The target is a PBS lyase from Methylomonas, possibly a single domain of it.

Target sequence: MPDLHQLASSAESGGGASTPEQIAEEESVDLEQEETARQWLGDHDPAQRIAGAQQLAAYPTPEAGRYLLEALRQDRVGEVRAAAAESLGYFDQPALPVYDALIAALNDPDEAVRFNAFSALQTLMDKLVDQPRLLARLQAKLKQTLKSKKLPADSRVAVEGYLQDQSP

Starting binder: SEERRAIRAFFREANAERAAFRERYRAFVAELESGGDDSDSSASNEAIAEFQRAFSDLVKEQQEEVKELLAELRRERRRR

Computed backbone of the complex, before any changes:
């Protein structure tokens, strides 16, 4: 049966949603892939940790977010921290400590980490349209980071530009 | 697995795009600083802000691309 065409249109044009059985199967496979990626994020080889961080963007569970948050805060390799920051930006609404860690990462010594942290913050904060109090609080934290004379110039310009664009 | 390889290939390309952007940004900032004649920090800030908006657009495109990739991978998974 040539199901490819029907599966492509199966968002079931009518239904738009998977059946309960399909949902359960997708969740089971996602959990397996997430577990594998979390193991890679603990590997001794930074190249494997980068791959683990990247895979977790595809399976954005609360547990994946916790592992990425720890990598962003603690990994000694900048490329791993940069991958963690990037992957957190593909989440919809990660746990609140993620926003604080991304704001802190605007001061990271690694340029790729700083750029990925800002872009992740911007993406995540743009999704907070239904949480204006949280959004305002995060914007205030960004304004506070501008008071540091040690904030790297690329982060300063990015934060200033973002806040200017949000201004009425 | 094929899913893991596809996801890694996507991020390899996405990271290369971001790295190329950072390289252009560094060159742009260096030109502003070496120009010396751009003492109007407001104009420089506006030009740099435009770079930041371009980076935001790149990231938004990558966000949409990952959604499409994941949807495709799930369709392939269901066909197996």
């Amino acid at each position: 049966m040539p199901d490819l065409h029907q599966l492509a249109s199966s968002a079931e044009s009518g239904g738009g949603a998977s059946t309960p059985e399909q949902i359960a199967e997708e969740e089971s496979v996602d959990l397996e892939q997430e577990e594998t990626a979390r193991q890679w994020l603990g590997d001794h080889d930074p190249a494997q940790r980068i791959a683990g961080a990247q895979q977790l963007a595809a399976y954005p569970t609360p547990e994946a977010g916790r592992y990425l948050l720890e990598a962003l805060r603690q990994d000694r390799v900048g490329e791993v921290r940069a991958a963690a920051a990037e992957s957190l930006g593909y989440f919809d609404q990660p746990a609140l400590p993620v926003y604080d860690a991304l704001i802190a990462a605007l001061n990271d010594p690694d340029e790729a980490v700083r750029f990925n942290a800002f872009s992740a913050l911007q993406t995540l904060m743009d999704k907070l349209v239904d949480q204006p109090r949280l959004l305002a609080r995060l914007q205030a934290k960004l304004k506070q980071t501008l008071k540091s004379k040690k904030l790297p110039a690329d982060s300063r310009v990015a934060v200033e530009g973002y806040l200017q664009d949000q201004s009425p | 697995s094929e899913e893991r390889r596809a996801i890694r290939a996507f991020f390899r390309e996405a990271n290369a795009e971001r790295a190329a952007f950072r390289e252009r940004y560094r060159a742009f900032v260096a030109e502003l600083e070496s120009g010396g004649d751009d003492s109007d920090s407001s104009a420089s800030n506006e030009a740099i802000a435009e770079f930041q908006r371009a980076f935001s657009d790149l990231v938004k495109e990558q966000q949409e691309e990952v959604k499409e990739l994941l949807a495709e991978l799930r369709r392939e998974r269901r066909r197996r």

Every structure here was computed, and every verdict on binding rests on a prediction about the interface, with nothing measured.

The first variant carried S1Q at the binder's N terminus, with R74L and R78V on helix 2. Ser1 had only grazed the target's Gln33, while the arginines formed salt bridges with its Asp30 and Glu26, respectively. Predicted affinity decreased sharply, and the binder could not be placed reliably. Leucine and valine cannot pair with carboxylates, which may explain the loss.

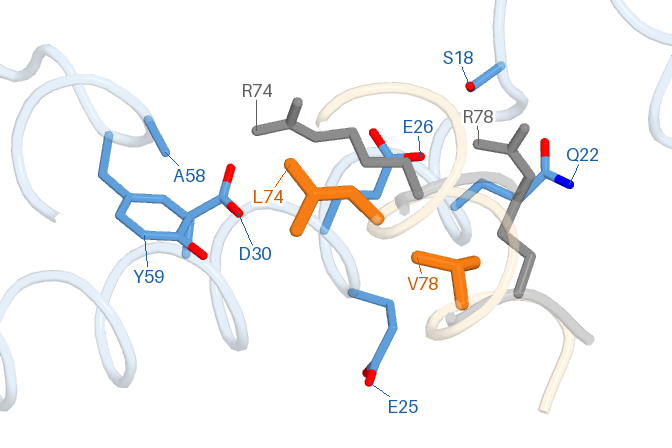
R74L and R78V near target Glu26 and Asp30, with the variant laid onto the earlier pose (old side chains gray, new ones orange, target residues blue). Throughout, dashed lines are the polar contacts of just the one model drawn; the discussion ignores those that don't recur across predictions.

R4N and R26D both altered helix 1. Arg4 had hydrogen-bonded to the target's Gln33 and lain against Thr36, Trp40 and Gln55, and Arg26 had paired with its Glu111. The variant was expected to be a much weaker binder, and its position was uncertain. Asparagine probably lacked the reach of Arg4, while aspartate would bring negative charge toward Glu111.

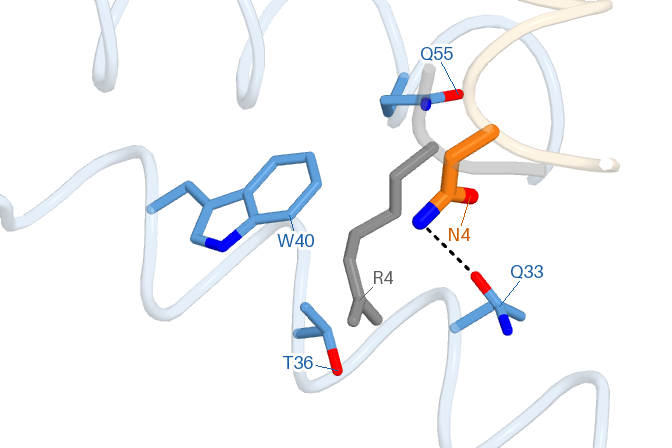
R4N with target Gln33, Thr36, Trp40 and Gln55.

On helix 2, Q52Y, R53W and L70V replaced residues that had met the target's Ala158, Asp165 and Ala58, respectively. This combination came out far behind in the prediction. Tyr52 added contact with the target's Phe115 and Phe118, and Val70 still touched Ala58, but Trp53 merely brushed Asp165. Losing the Arg53 salt bridge may have outweighed the added aromatic packing.

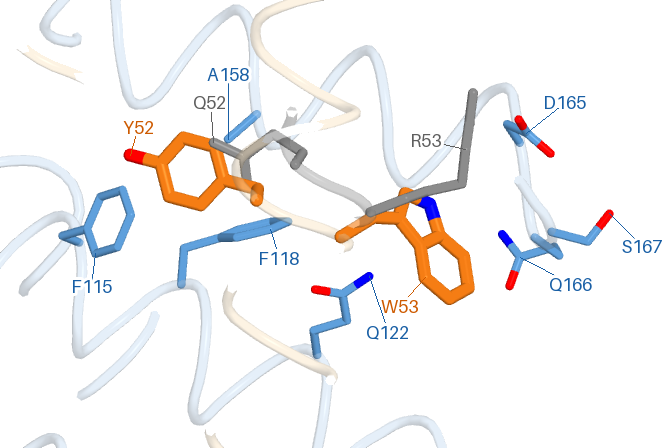
Q52Y and R53W with target Phe115, Phe118, Ala158 and Asp165.

Next came R8F and R22L on helix 1, with F55H on helix 2. Arg8 had rested on the target's Ala51, Arg22 had paired with Glu111 while lying across Ala112 and Phe115, and Phe55 had met Phe115 and Ser119. The mutations were predicted to destabilize the complex greatly, and no dependable structure emerged. Removing a charge pair and putting polar histidine beside Phe115 were both plausible costs.

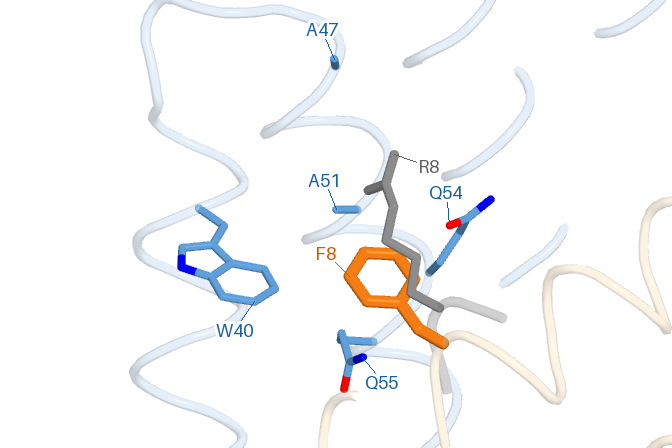
R8F with target Trp40, Ala51, Gln54 and Gln55.

E3Q and N15L changed helix 1, where Glu3 had hydrogen-bonded to the target's Tyr59 and Asn15 had lightly touched its Gln54 and Glu86. The variant ranked far worse, with no trustworthy placement. Glutamine accepts hydrogen bonds less strongly than glutamate, and leucine offers nothing to polar neighbours, so either could have contributed.

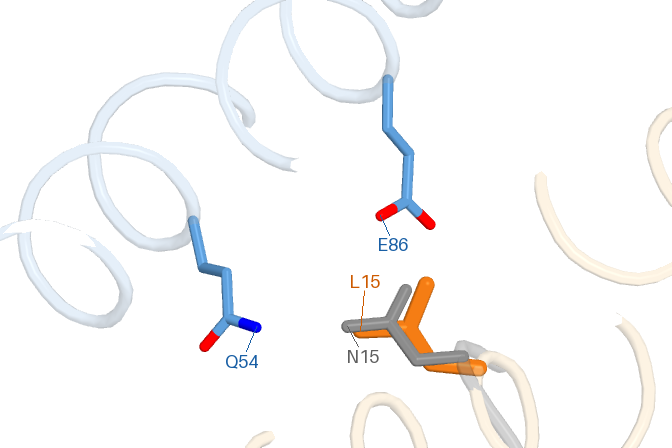
N15L near target Gln54 and Glu86, with the variant laid onto the earlier pose.

R8Y and F55L revisited the binder's contacts with the target's Ala51 and with its Phe115 and Ser119. Predicted affinity fell steeply. Tyr8 only skimmed Gln54 and Gln55, while Leu55 kept contact with Phe115. The binder shifted, losing hydrogen bonds to the target's Asn116 and Gln122. A rigid ring at position 8 may have fitted poorly, though its effect was not isolated.

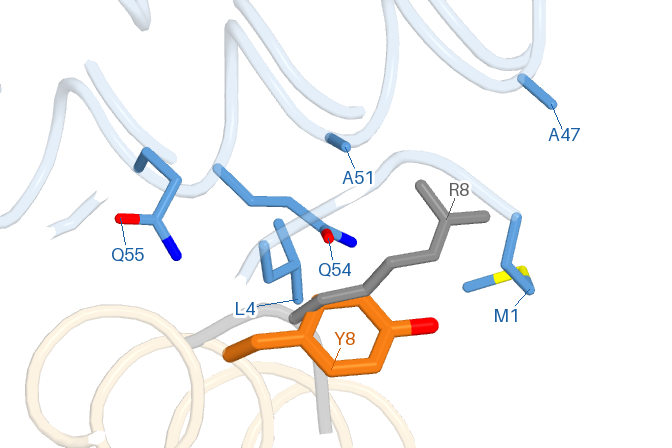
R8Y with target Ala51, Gln54 and Gln55.

Another variant joined F28W on helix 1 to Q52F on helix 2. Phe28 had no lasting contact with the target, and Gln52 had touched its Ala158. The pair came out ahead in the prediction and became the working design. Trp28 also stayed clear of the target, but Phe52 spread across Phe115, Phe118, Asp154 and Ala158. Covering this largely nonpolar patch was the likelier benefit, although an indirect effect of Trp28 remained possible. Tyrosine had reached the same rings earlier, so that variant may have suffered from its hydroxyl or its other mutations.

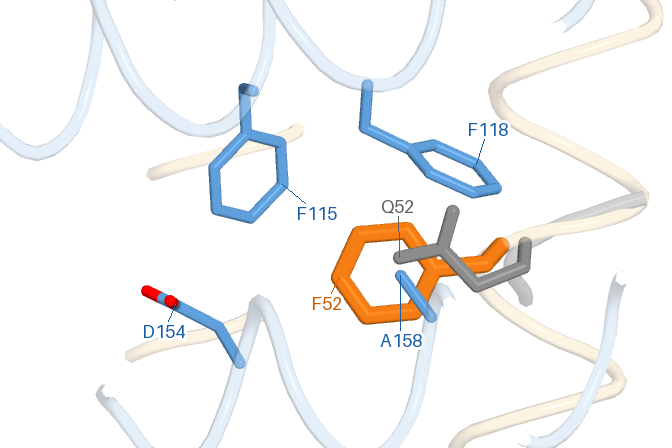
Q52F with target Phe115, Phe118, Asp154 and Ala158.

R8V, F11L and Q62K were then applied to this design. Phe11, on helix 1, had nestled among the target's Gln54, Ala57, Glu86 and Tyr90. Arg8 had only glancing contact with Ala51 and Gln55, as did Gln62, on helix 2, with Tyr90. The result was expected to be a weaker binder. It docked differently, with Val8 on the target's Trp40, Leu11 on Ala51 and Gln54, and Lys62 without a regular partner. The smaller residue at position 11 may have stopped holding the original orientation.

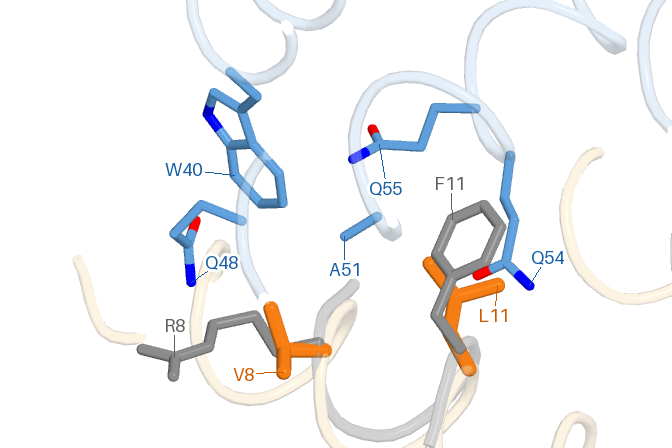
F11L and R8V near target Trp40, Ala51 and Gln54, with the old binder laid onto the new pose.

F11L appeared again, now with R26N and L70W. Besides Phe11, these replaced the arginine paired with the target's Glu111 and a leucine resting on its Ala58. Predicted affinity was essentially unchanged, so the working design was kept. In an altered orientation, Leu11 again met Ala51 and Gln54, Asn26 hydrogen-bonded to Glu111, and Trp70 lay across Gln33, Thr36, Trp40, Gln55 and Tyr59. The broad indole surface may have offset losses elsewhere.

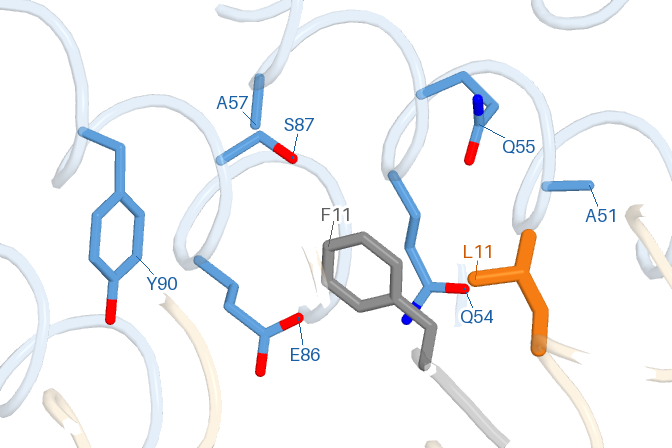
F11L with target Ala51, Gln54, Ala57 and Tyr90.

R4M, R18K and Y25L all lay on helix 1. Arg4 had hydrogen-bonded to the target's Gln33, Arg18 had engaged its Glu86 and Asn116, and Tyr25 had covered its Phe115 and Asp154. The variant ranked worse. Met4 and Leu25 preserved much of the packing, and Lys18 kept the Glu86 salt bridge, but hydrogen bonds to Gln33, Asn116 and Tyr59 disappeared. Similar shape and charge apparently could not replace those polar links.

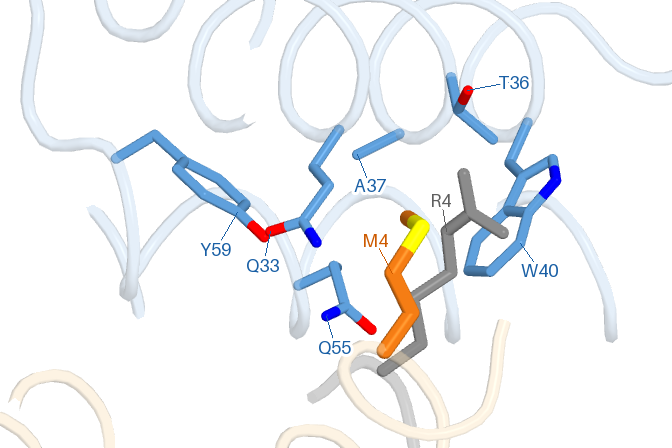
R4M with target Gln33, Thr36, Trp40 and Gln55.

E3Q, R26H and R78Y changed the residues paired with the target's Tyr59, Glu111 and Glu26, respectively. Together they were predicted to destabilize the complex severely. Gln3 scarcely reached Tyr59, and His26 and Tyr78 made hydrogen bonds and packing contacts in place of salt bridges. Since a neutral residue at position 26 had already been tolerated once, suspicion fell more on positions 3 and 78.

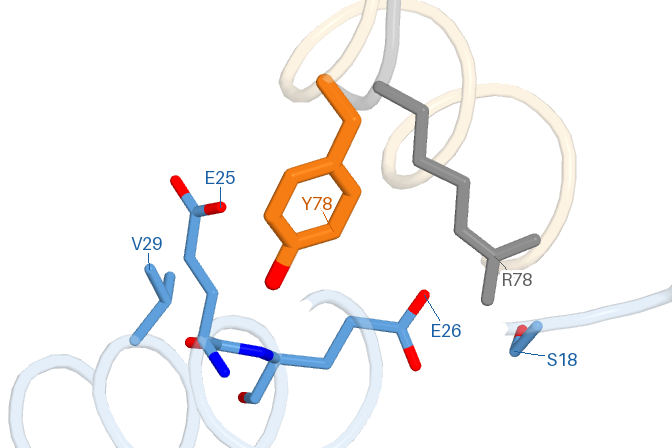
R78Y with target Ser18, Glu25, Glu26 and Val29.

R8D was combined with Q63E and R77N on helix 2. Arg8 had been loosely engaged, Gln63 had touched the target's Gly89, Tyr90 and Thr123, and Arg77 had paired with its Asp30. The variant ranked about level and was not adopted. Asp8 grazed Gln55, and Asn77 lost touch with the target. Glu63 gained a salt bridge to the target's Lys127 but sat near Asp92, so attraction and repulsion may have cancelled.

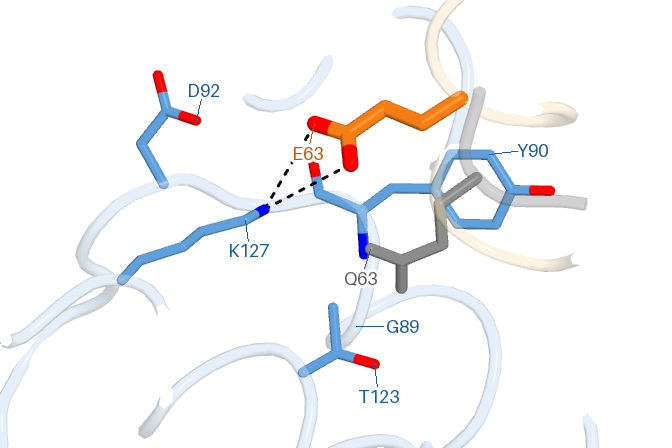
Q63E with target Tyr90, Asp92 and Lys127.

R8Q, N15R and Q62Y followed. Asn15 had hydrogen-bonded to the target's Glu86, while Arg8 and Gln62 had been marginal contacts. Predicted affinity held steady, and the working design stayed. Gln8 remained peripheral, Arg15 hydrogen-bonded to the target's Gln54, and Tyr62 leaned on Tyr90. A shift pulled the binder's Phe11 away from Gln54 and Glu86, perhaps offsetting these gains.

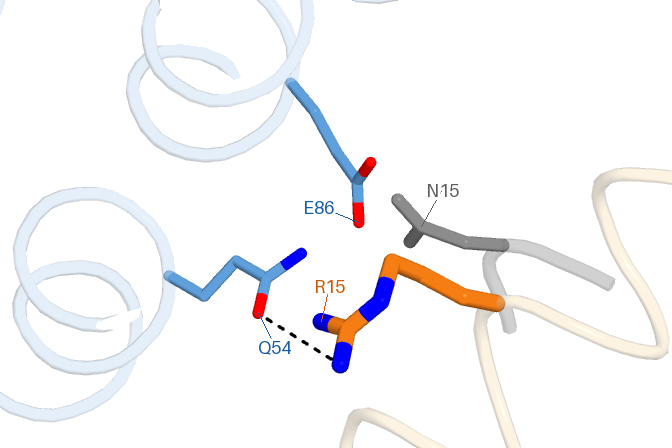
N15R with target Gln54 and Glu86.

I7L, F11M and Q63R altered the residues facing the target's surface around Gln55 and Tyr90. Ile7, on helix 1, had rested on Gln55 and Ala58, while Phe11 and Gln63 both touched Tyr90. A much weaker binder was expected from this set. Leu7 hardly met Gln55, Met11 retained only Gln54, and Arg63 kept Tyr90 without the hydrogen bond to Gly89. The binder shifted and its Arg4 lost hydrogen bonds, suggesting that this end of helix 1 had loosened.

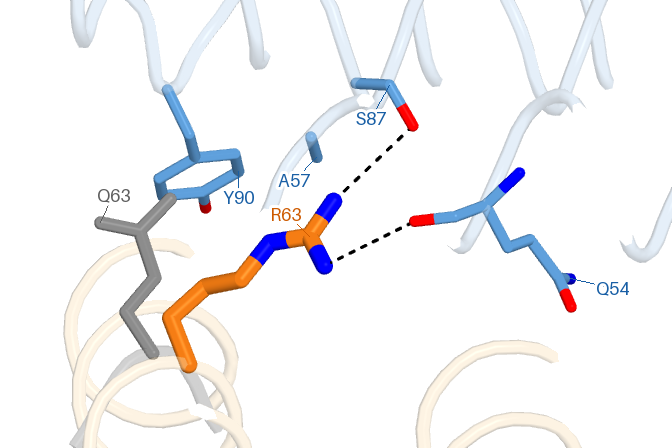
Q63R near target Ala57 and Tyr90, with the old binder laid onto the new pose.

F11S and Q63L changed those same partners of the target's Tyr90, while N45I replaced a helix 2 residue that just reached its Val157. The prediction showed no real difference, and the variant was set aside. The binder sat in another orientation, with Ser11 hydrogen-bonded to the target's Gln54, Leu63 on Ala57 and Tyr90, and Ile45 skimming Gly161 and Gln164. Leucine may have covered some of the surface that Phe11 vacated.

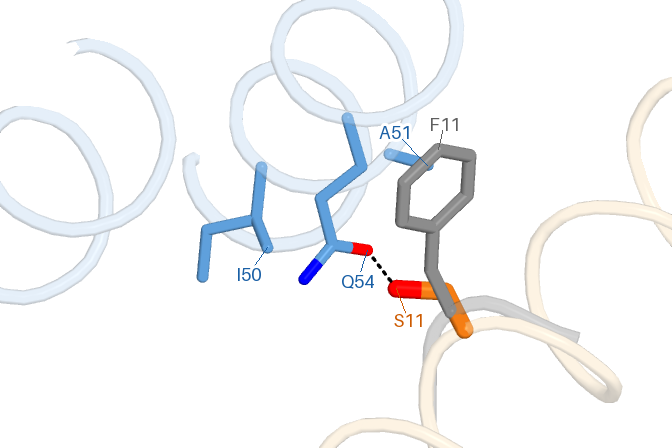
F11S near target Ile50, Ala51 and Gln54, with the old binder laid onto the new pose.

F11W was tried with F55L and Q62K. Phe11 had occupied the site between the target's Gln54 and Tyr90, Phe55 had touched Phe115, and Gln62 had brushed Tyr90. Predicted affinity increased, making this the working design. Trp11 covered Gln54, Ala57, Ala58 and Tyr90 and hydrogen-bonded to the Gln54 backbone. Leu55 met Phe115 and Ser119, and Lys62 lay along Tyr90. An indole combines a wide face with a hydrogen-bond donor, which plausibly suited this site. Credit could not be divided, however, and both companion mutations had appeared in variants that ranked worse.

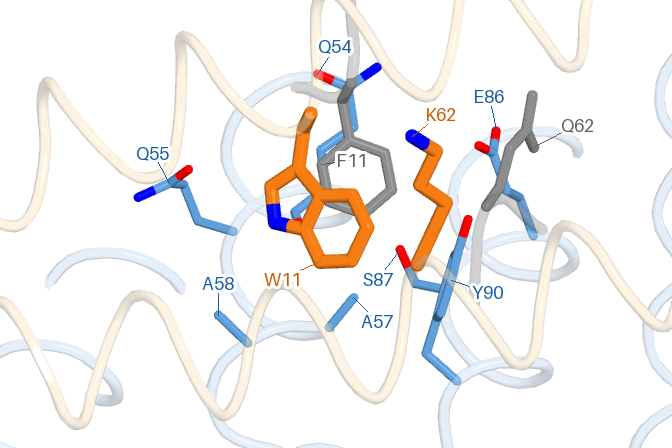
F11W and Q62K with target Gln54, Ala57, Ala58 and Tyr90.

R18T and Y25R were made on this new background. Arg18 had engaged the target's Glu86 and Ser119, and Tyr25 had covered Phe115 and Val157 while hydrogen-bonding to the backbone of Asp154 and Ala158. The variant finished far behind in the prediction. Thr18 made no lasting contact, probably being too short. Arg25 formed a salt bridge with Asp154, but it lost the backbone bonds and approached the target's Arg114, a likely source of repulsion.

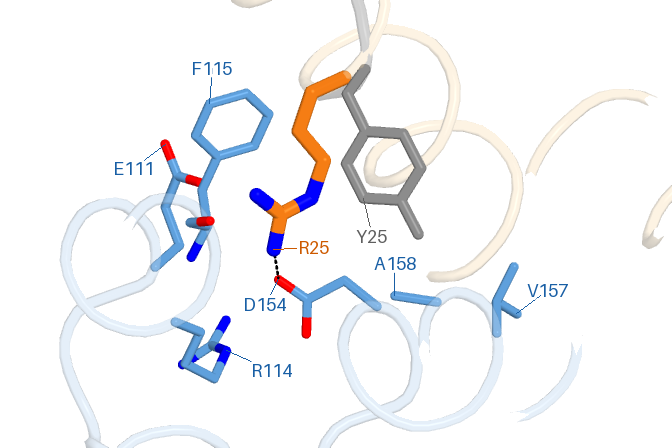
Y25R with target Arg114, Phe115, Asp154 and Val157.

The best design overall carried F11W, F28W, Q52F, F55L and Q62K. It ranked better than the start, and its interface was predicted with confidence.

Final binder: SEERRAIRAFWREANAERAAFRERYRAWVAELESGGDDSDSSASNEAIAEFFRALSDLVKEKQEEVKELLAELRRERRRR

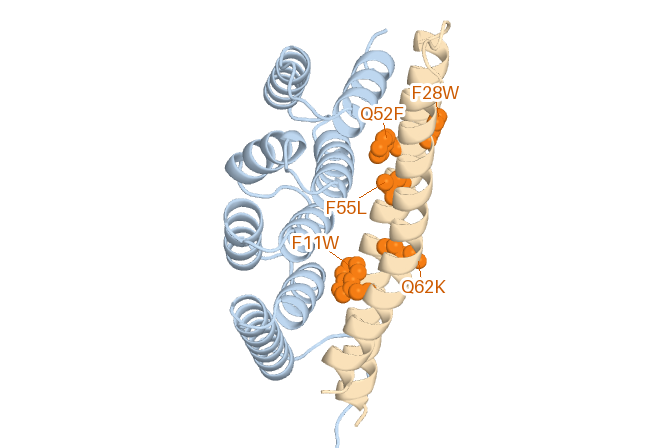
The whole final complex, with the target pale blue, the binder pale orange and side chains that differ from the start as orange spheres.

For this target, the predictions favored aromatic packing at two sites. Binder position 11 did best as tryptophan, against the target's Gln54, Ala57, Ala58 and Tyr90, with Ile7 nearby. Variants with smaller residues at 11 changed their docking and never came out ahead. Around the target's Phe115, the preferred set was Tyr25, Phe52 and a nonpolar residue at 55.

Around these sites, the predictions favored keeping long polar side chains. Binder arginines 18, 22, 53, 74 and 78 paired with the target's Glu86, Glu111, Asp165, Asp30 and Glu26, respectively, while Glu3 and Arg4 hydrogen-bonded to its Tyr59 and Gln33. Every variant that replaced one of these ranked worse, though always with other mutations present. Binder positions 8, 26, 63 and 77 tolerated some polar substitutions. The changes that appeared best avoided were a ring at 8, an acid at 26 facing Glu111, and a positive charge at 25 beside the target's Arg114.